The target was a polymorphic toxin type 50 domain-containing protein from Enterococcus.

Target sequence: MKDFRYDNKYDNIRSKINAEKFNRHIRGTKEYEAYLARGTRTGQAPSYLTISAKKAQQLISENVKDFNIAKQRIDFGSNIGYYVDQKTGKTQATTVGVVHVSKTGIHIVPTRPRGG

Starting nanobody binder, numbered sequentially along the chain: QVQLVETGGGLVQPGGSLRLSCTASGFQFDDYGLNWVRQAPGKGLEWLSLIWGGGVIWSYADSVKGRFTISRDNAKNTLYLQMNSLQPDDTAVYFCARKGGAYVPNILRLLSHWGQGTQVTVSS

This is the structural model for those sequences.
């Protein structure tokens, strides 16, 4: 029989918002401004969230079943922010995000809405 | 034909303000990022600011942050640059330029169409 088990501490970390990575997608934060500055040199703009970290954590708890998947696309069913088209910079409100999981936590990146 | 026409340049005293306009035609204005670039006498091109097509995301060169404000009015096909606290080293020809669609590692190389420019002179 296999006796190896992961410590639930690591599961807890993977389920918790990584504040730095979350803030990269929150307009007005230092992290967002740095991310935008790097993208400006290449003509790119980041997608951004309009929900709080508390709301993002709630949506993750309700919708993410497997925290071992590094990237998964989830329709959260409610507006989470704006997808930014990298060619035009036009924004579209979205309910859809990519959930990124790492050893240092989890965060959401808004992505193209369904049907679009 | 794509056209970009800058207006609003002129002579201003140090510490003064000017608002530049760039009127666009010949393309779907709100699909494109727009830029301000300047060229001081005897110098190369200096990128100043970009506002993306939706008008809700923008960025500035460090040299003008806090003094210059980029904006656009997509209903009027017009790009603006509000310039405050002007100094003699802001003297230049100011161009508006349309961002192209391609991804490249240098913002100046992304600029596909340019206006003819408007002269700004900051002098006592």
């Amino acid at each position: 029989m296999k006796d190896f088990r992961y410590d639930n501490k690591y599961d807890n970390i993977r389920s918790k918002i990584n504040a730095e990575k979350f803030n990269r997608h929150i307009r007005g934060t230092k992290e967002y401004e740095a991310y935008l500055a790097r993208g400006t040199r290449t003509g790119q703009a980041p997608s951004y969230l309009t929900i709080s970290a508390k709301k993002a954590q709630q949506l993750i708890s309700e919708n993410v079943k497997d925290f071992n998947i590094a990237k998964q696309r989830i329709d959260f069913g409610s507006n989470i922010g704006y997808y930014v088209d990298q060619k035009t910079g036009k924004t579209q409100a979205t309910t859809v995000g990519v959930v990124h999981v790492s050893k240092t936590g989890i965060h959401i990146v808004p992505t193209r809405p369904r049907g679009g | 034909q794509v056209q970009l026409v800058e207006t609003g340049g002129g002579l201003v005293q140090p510490g003064g303000s000017l608002r530049l306009s760039c009127t666009a035609s010949g393309f779907q204005f709100d699909d494109y990022g727009l830029n301000w670039v300047r060229q001081a006498p005897g110098k190369g091109l200096e990128w100043l600011s970009l506002i993306w097509g939706g008008g809700v995301i923008w960025s500035y060169a460090d040299s003008v942050k806090g003094r210059f404000t980029i904006s656009r009015d997509n209903a009027k096909n017009t790009l603006y640059l509000q310039m405050n606290s002007l100094q003699p080293d802001d003297t230049a020809v100011y161009f508006c330029a349309r961002k192209g669609g391609a991804y490249v590692p240098n913002i100046l190389r992304l600029l596909s169409h340019w206006g003819q420019g408007t002269q700004v002179t900051v002098s006592s």

All structures and binding outcomes were computed predictions, and none was measured.

## Trial 1

S59K was predicted to diminish binding sharply relative to the starting design, which remained the running best. In the binder's CDR2, S59 had rested against the helical target residue T40 and formed a hydrogen bond with it. The lysine variant could not be placed reliably, perhaps because a long, charged side chain did not fit where a small hydroxyl had sat.

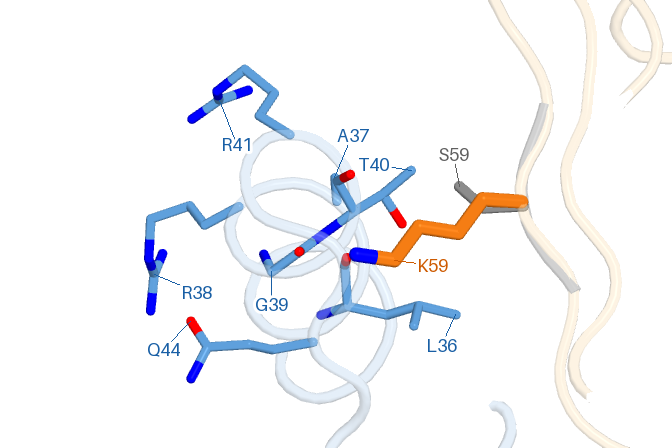
S59K overlaid on the earlier pose, with the old side chain in gray, the new one in orange and target residues, including L36, T40 and Q44, in blue. Each close-up shows one of several predicted models, with close polar atoms joined by dashes; some don't hold up in repeat predictions, and the text doesn't count them.

## Trial 2

V56A+S59R ranked far worse than the running best and was discarded. Binder V56 in CDR2 had bonded to target R27 through its backbone, which alanine could in principle also do. Crowding of target T40 by arginine therefore seemed the likelier cause, although the swaps were not separated and no dependable pose emerged.

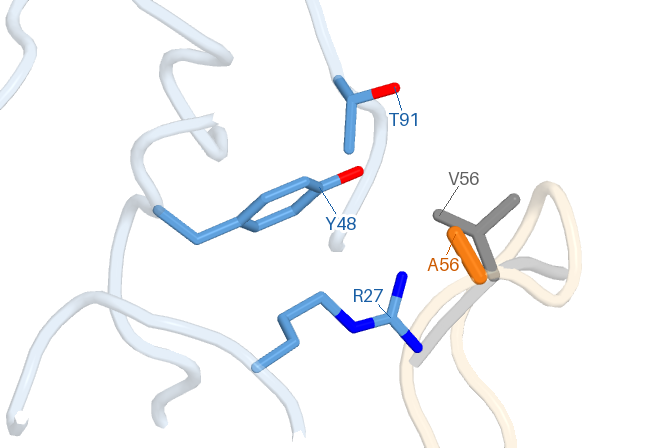
V56A overlaid on the earlier pose, near target R27, Y48 and T91.

## Trial 3

Q28T+K99L was expected to enhance affinity and became the running best. Binder position 28 in CDR1 made no lasting contact before or after. In CDR3, leucine gave up the lysine's hydrogen bond to the backbone of target K87 and only grazed target G43.

Elsewhere, binder W52, I57 and L110 gained packing against target T88, P46 and T42, respectively, while I57 lost it against target L36 and A45. This repacking may have outweighed the missing bond, but neither swap could be credited alone.

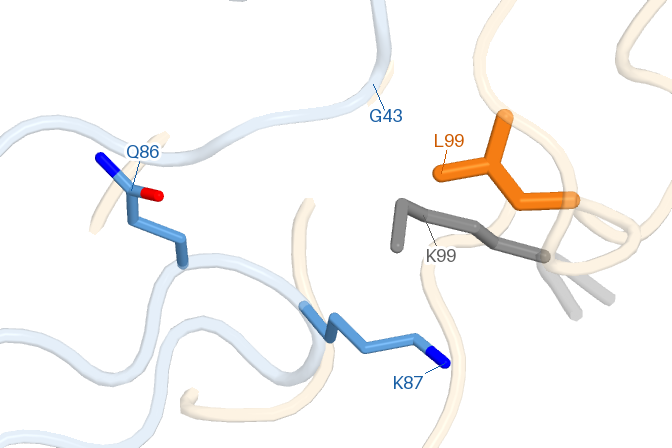
K99L beside target G43, Q86 and K87.

## Trial 4

Y103H+I107R gave a much poorer predicted binder and was not kept. In the binder's CDR3, Y103 had lain against target T42, Q44 and K87, while I107 had brushed target T40 and R41. Arginine may have introduced repulsion near R41, but the variant's placement was too uncertain to show this.

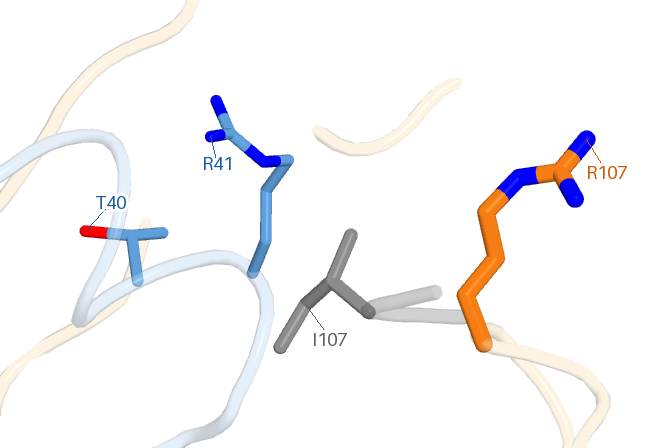
I107R overlaid on the earlier pose, near target T40 and R41.

## Trial 5

I57T was expected to reduce affinity greatly, and the running best stood. Binder I57 in CDR2 had made nonpolar contact with target P46 and V84. No reliable complex was obtained with threonine, whose shorter, more polar side chain probably suited that hydrophobic patch poorly.

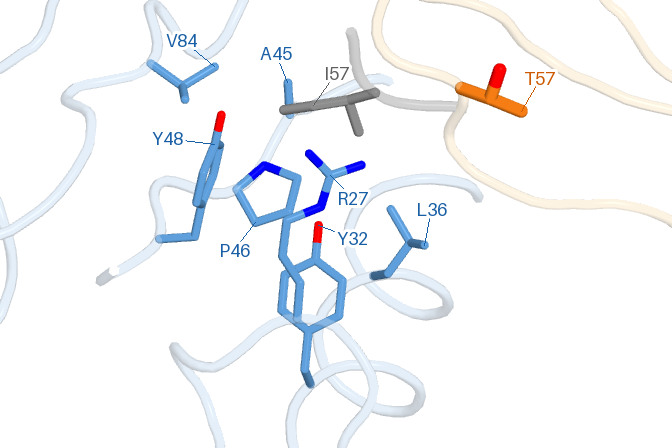
I57T overlaid on the earlier pose, with target residues including P46, Y48 and V84.

## Trial 6

I57A ranked far worse than the running best and was dropped. Alanine added no polar group but removed most of the side chain that had reached target P46 and V84, and the pose was again unresolved. Together, the two swaps suggested that this position needed hydrophobic bulk.

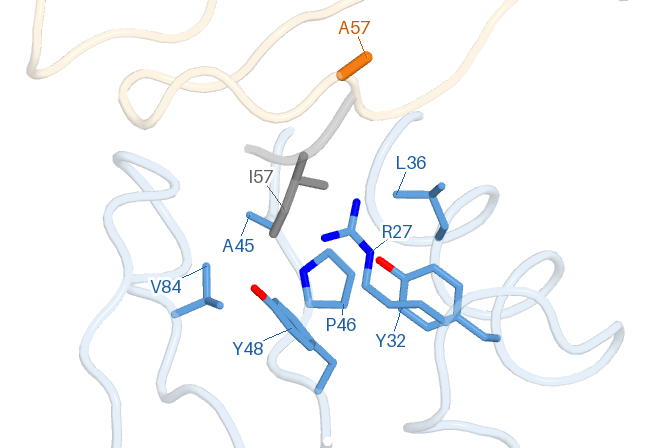
I57A overlaid on the earlier pose, with target residues including L36, P46 and V84.

## Trial 7

D30F+S59L was predicted to diminish binding substantially and was rejected. Phenylalanine removed the charge behind the salt bridge from binder D30, in CDR1, to target K90. Leucine removed the hydroxyl of binder S59, which had bonded to target T40 while the serine nestled against L36 and T40. Either loss could have explained the lack of a convincing pose.

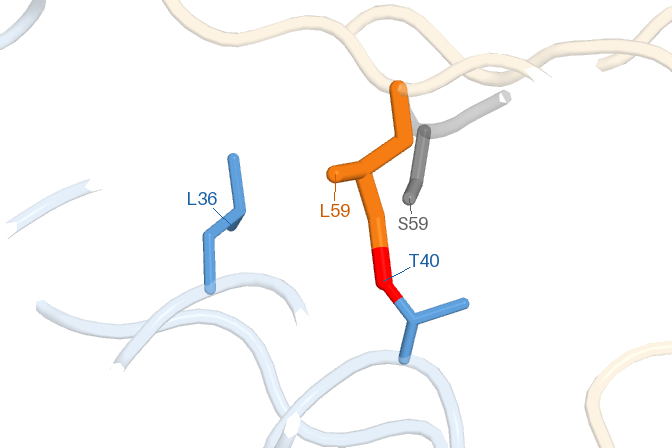
S59L beside target L36 and T40.

## Trial 8

W52T+G54F yielded a far poorer predicted binder and was set aside. In CDR2, binder W52 had spanned target L36, T40, G43 to A45, T88 and G89, also bonding to the G43 backbone. Binder G54 had shared a backbone hydrogen bond with target T88. The variant had no trustworthy placement, possibly because threonine covered too little surface or phenylalanine obstructed the close backbone approach.

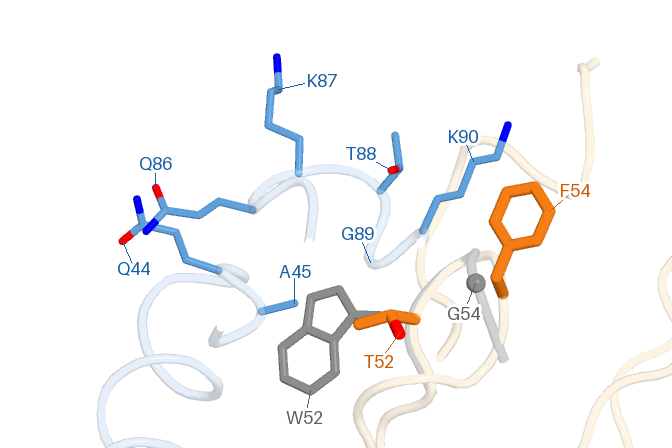
W52T+G54F overlaid on the earlier pose, near target Q44, A45 and Q86 to K90.

## Trial 9

V56H+Y103D ranked far worse, leaving the running best unchanged. Histidine may have disturbed the backbone bond from binder position 56 to target R27. Alternatively, aspartate may have put a poorly solvated charge where binder Y103 had met target T42, Q44 and K87. Without a credible pose, these possibilities could not be distinguished.

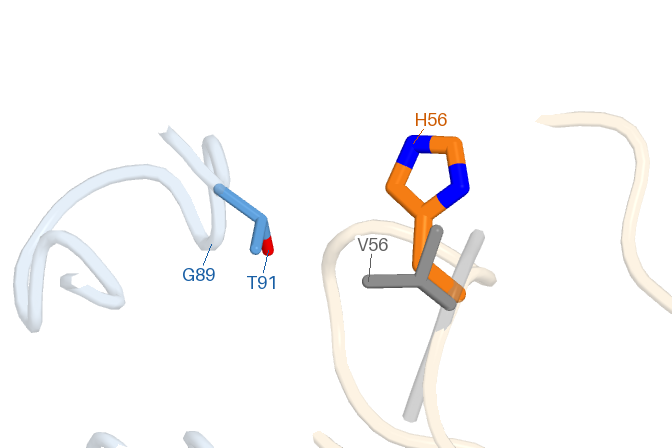
V56H beside target G89 and T91.

## Trial 10

S112D was predicted to boost binding and joined Q28T+K99L in the running best. Neither serine nor aspartate at this CDR3 position made a persistent target contact, although binder L99 now settled against target G43. An indirect effect on loop shape or overall charge was plausible, but the contacts did not establish a cause.

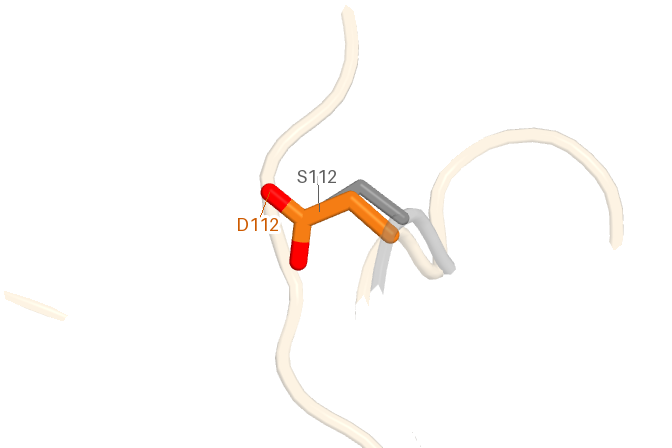
S112D, with no target residue close enough to be drawn.

## Trial 11

G53R+P105D was expected to reduce affinity markedly and was not carried forward. Binder G53 in CDR2 had formed a backbone hydrogen bond with target T88, and P105 in CDR3 had lightly touched target R41 and T42. The complex could not be modelled with confidence. Arginine may have crowded the backbone pairing, or the loss of proline may have loosened CDR3.

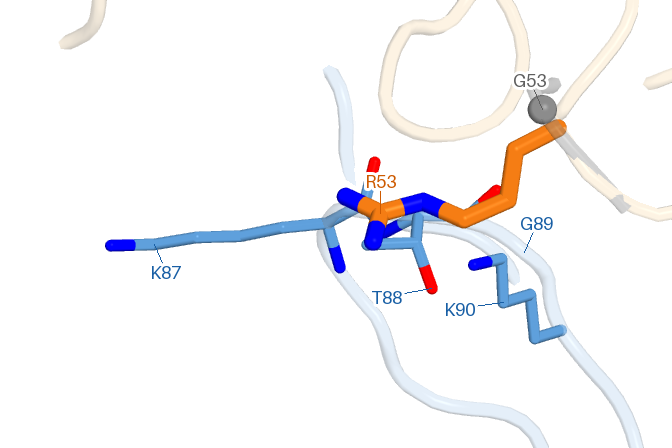
G53R overlaid on the earlier pose, near target K87 to K90.

## Trial 12

L34M ranked about level with the running best and was not adopted. Neither side chain at this CDR1 position engaged the target steadily, consistent with a neutral exchange of similar hydrophobic residues. Binder I57 lost a contact with target Y48 at no evident cost.

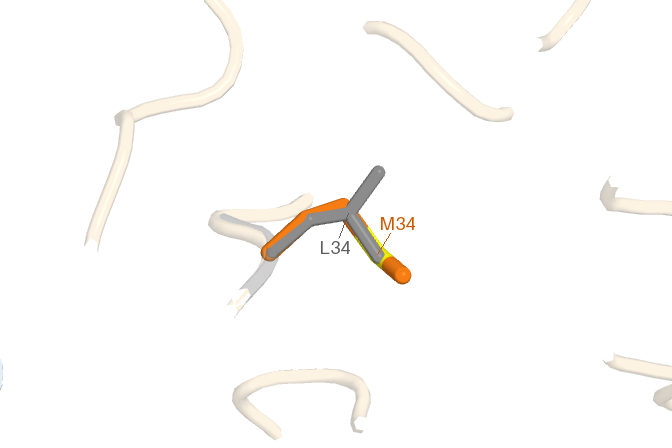
L34M, with no target residue near enough to appear.

## Trial 13

Y103A+V104I left predicted binding essentially unchanged, so the running best was retained. Binder Y103 had leaned on target T42 and Q44, and V104 had skimmed target R41 and T42, but neither replacement held a contact. Binder L50 gained packing against target T40, while I57 lost it against target Y48. The tyrosine ring thus appeared dispensable, at least in this combination.

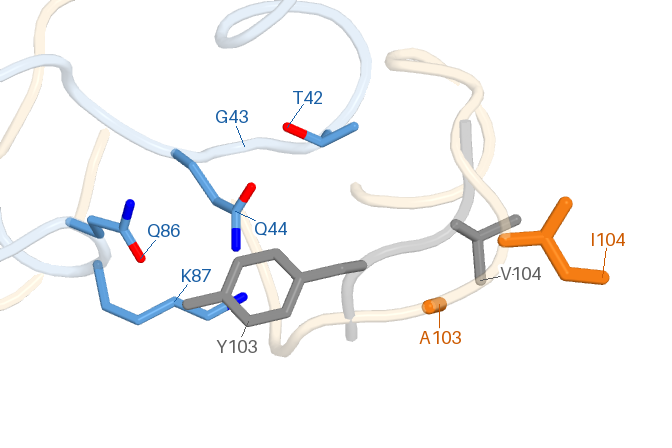
Y103A+V104I beside target T42 to Q44, Q86 and K87.

## Trial 14

L50W+L99F produced a much poorer predicted binder and was discarded. Binder L50 in CDR2 had made marginal contact with target T40, and L99 had sat against target G43. No well-defined pose remained, suggesting that at least one of these sites lacked room for a rigid aromatic ring.

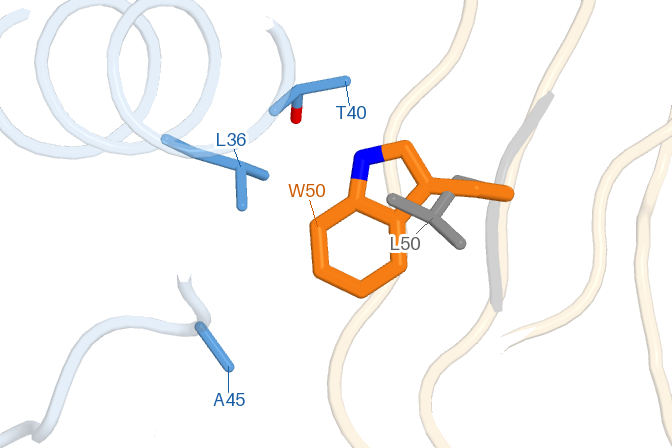
L50W overlaid on the earlier pose, near target L36, T40 and A45.

## Trial 15

L99K+V104A was expected to enhance affinity and became the running best. The restored binder lysine stayed against target G43 and formed hydrogen bonds to the backbones of G43, Q86 and K87, as suits an amino group facing loop carbonyls. Binder A104 gained a backbone bond with target T42, perhaps because its smaller side chain allowed a closer approach.

Binder L50 gained packing against target T40, and I57 exchanged target Y48 for L36 and A45. Binder W52 lost its packing against target T88, and G54 its bond to that residue. The contribution of each swap was not isolated.

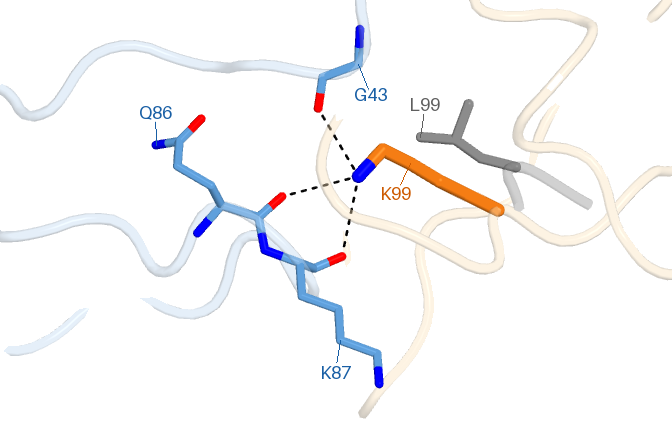
L99K beside target G43, Q86 and K87.

## Trial 16

K99S was predicted to diminish binding severely and was rejected. Serine kept none of the lysine's contacts with target G43, Q86 and K87. The pose shifted, with binder L50 losing its packing against target T40, and I57 against target L36 and A45. Since leucine had also served at position 99, insufficient reach seemed a better explanation than loss of charge alone.

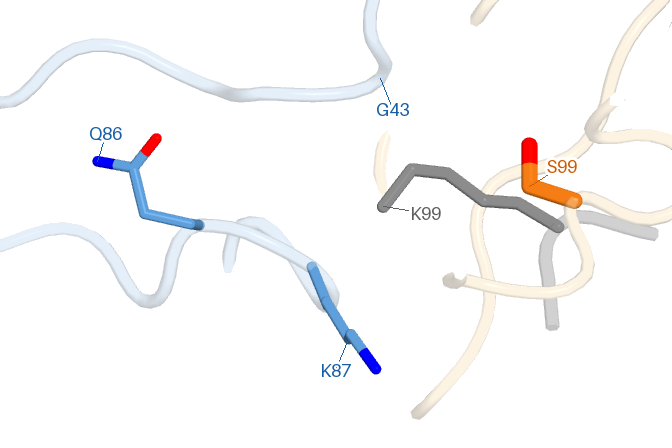
K99S with target G43, Q86 and K87.

## Final design and target preferences

The overall best design came from trial 15 and differed from the start by Q28T+V104A+S112D. It ranked far better than the start, and its interface was predicted with confidence.

Final sequence: QVQLVETGGGLVQPGGSLRLSCTASGFTFDDYGLNWVRQAPGKGLEWLSLIWGGGVIWSYADSVKGRFTISRDNAKNTLYLQMNSLQPDDTAVYFCARKGGAYAPNILRLLDHWGQGTQVTVSS

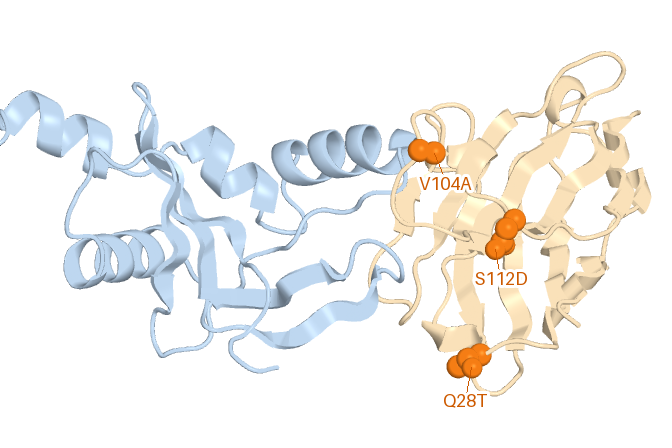
The final complex, with the target in pale blue, the binder in pale orange and the side chains changed by Q28T+V104A+S112D as orange spheres.

The predictions favored a binder whose CDR2 fitted closely against the target's L36 to T40 helical face and nearby loops. Binder W52 supplied a broad aromatic surface, I57 hydrophobic bulk near target V84, and S59 a small hydroxyl for target T40, which binder W47 and L50 also contacted. In CDR3, they favored a long, nonaromatic side chain at position 99, where lysine could also bond to the target backbone. Single swaps supported the choices at 57, 59 and 99, as well as aspartate at 112, outside the direct interface.

Other preferences rested on modelled contacts and paired swaps. These were acidic binder residues at 30 and 31 facing target K90, and backbone bonds from binder G53, V56, A104 and I107 to target T88, R27, T42 and R41, respectively.

The predictions argued most clearly against shrinking binder positions 57 or 99 and against enlarging 59. Less certainly, they disfavored replacing W52, adding bulk at 50, 53 or 54, and placing charges at 103, 105 or 107.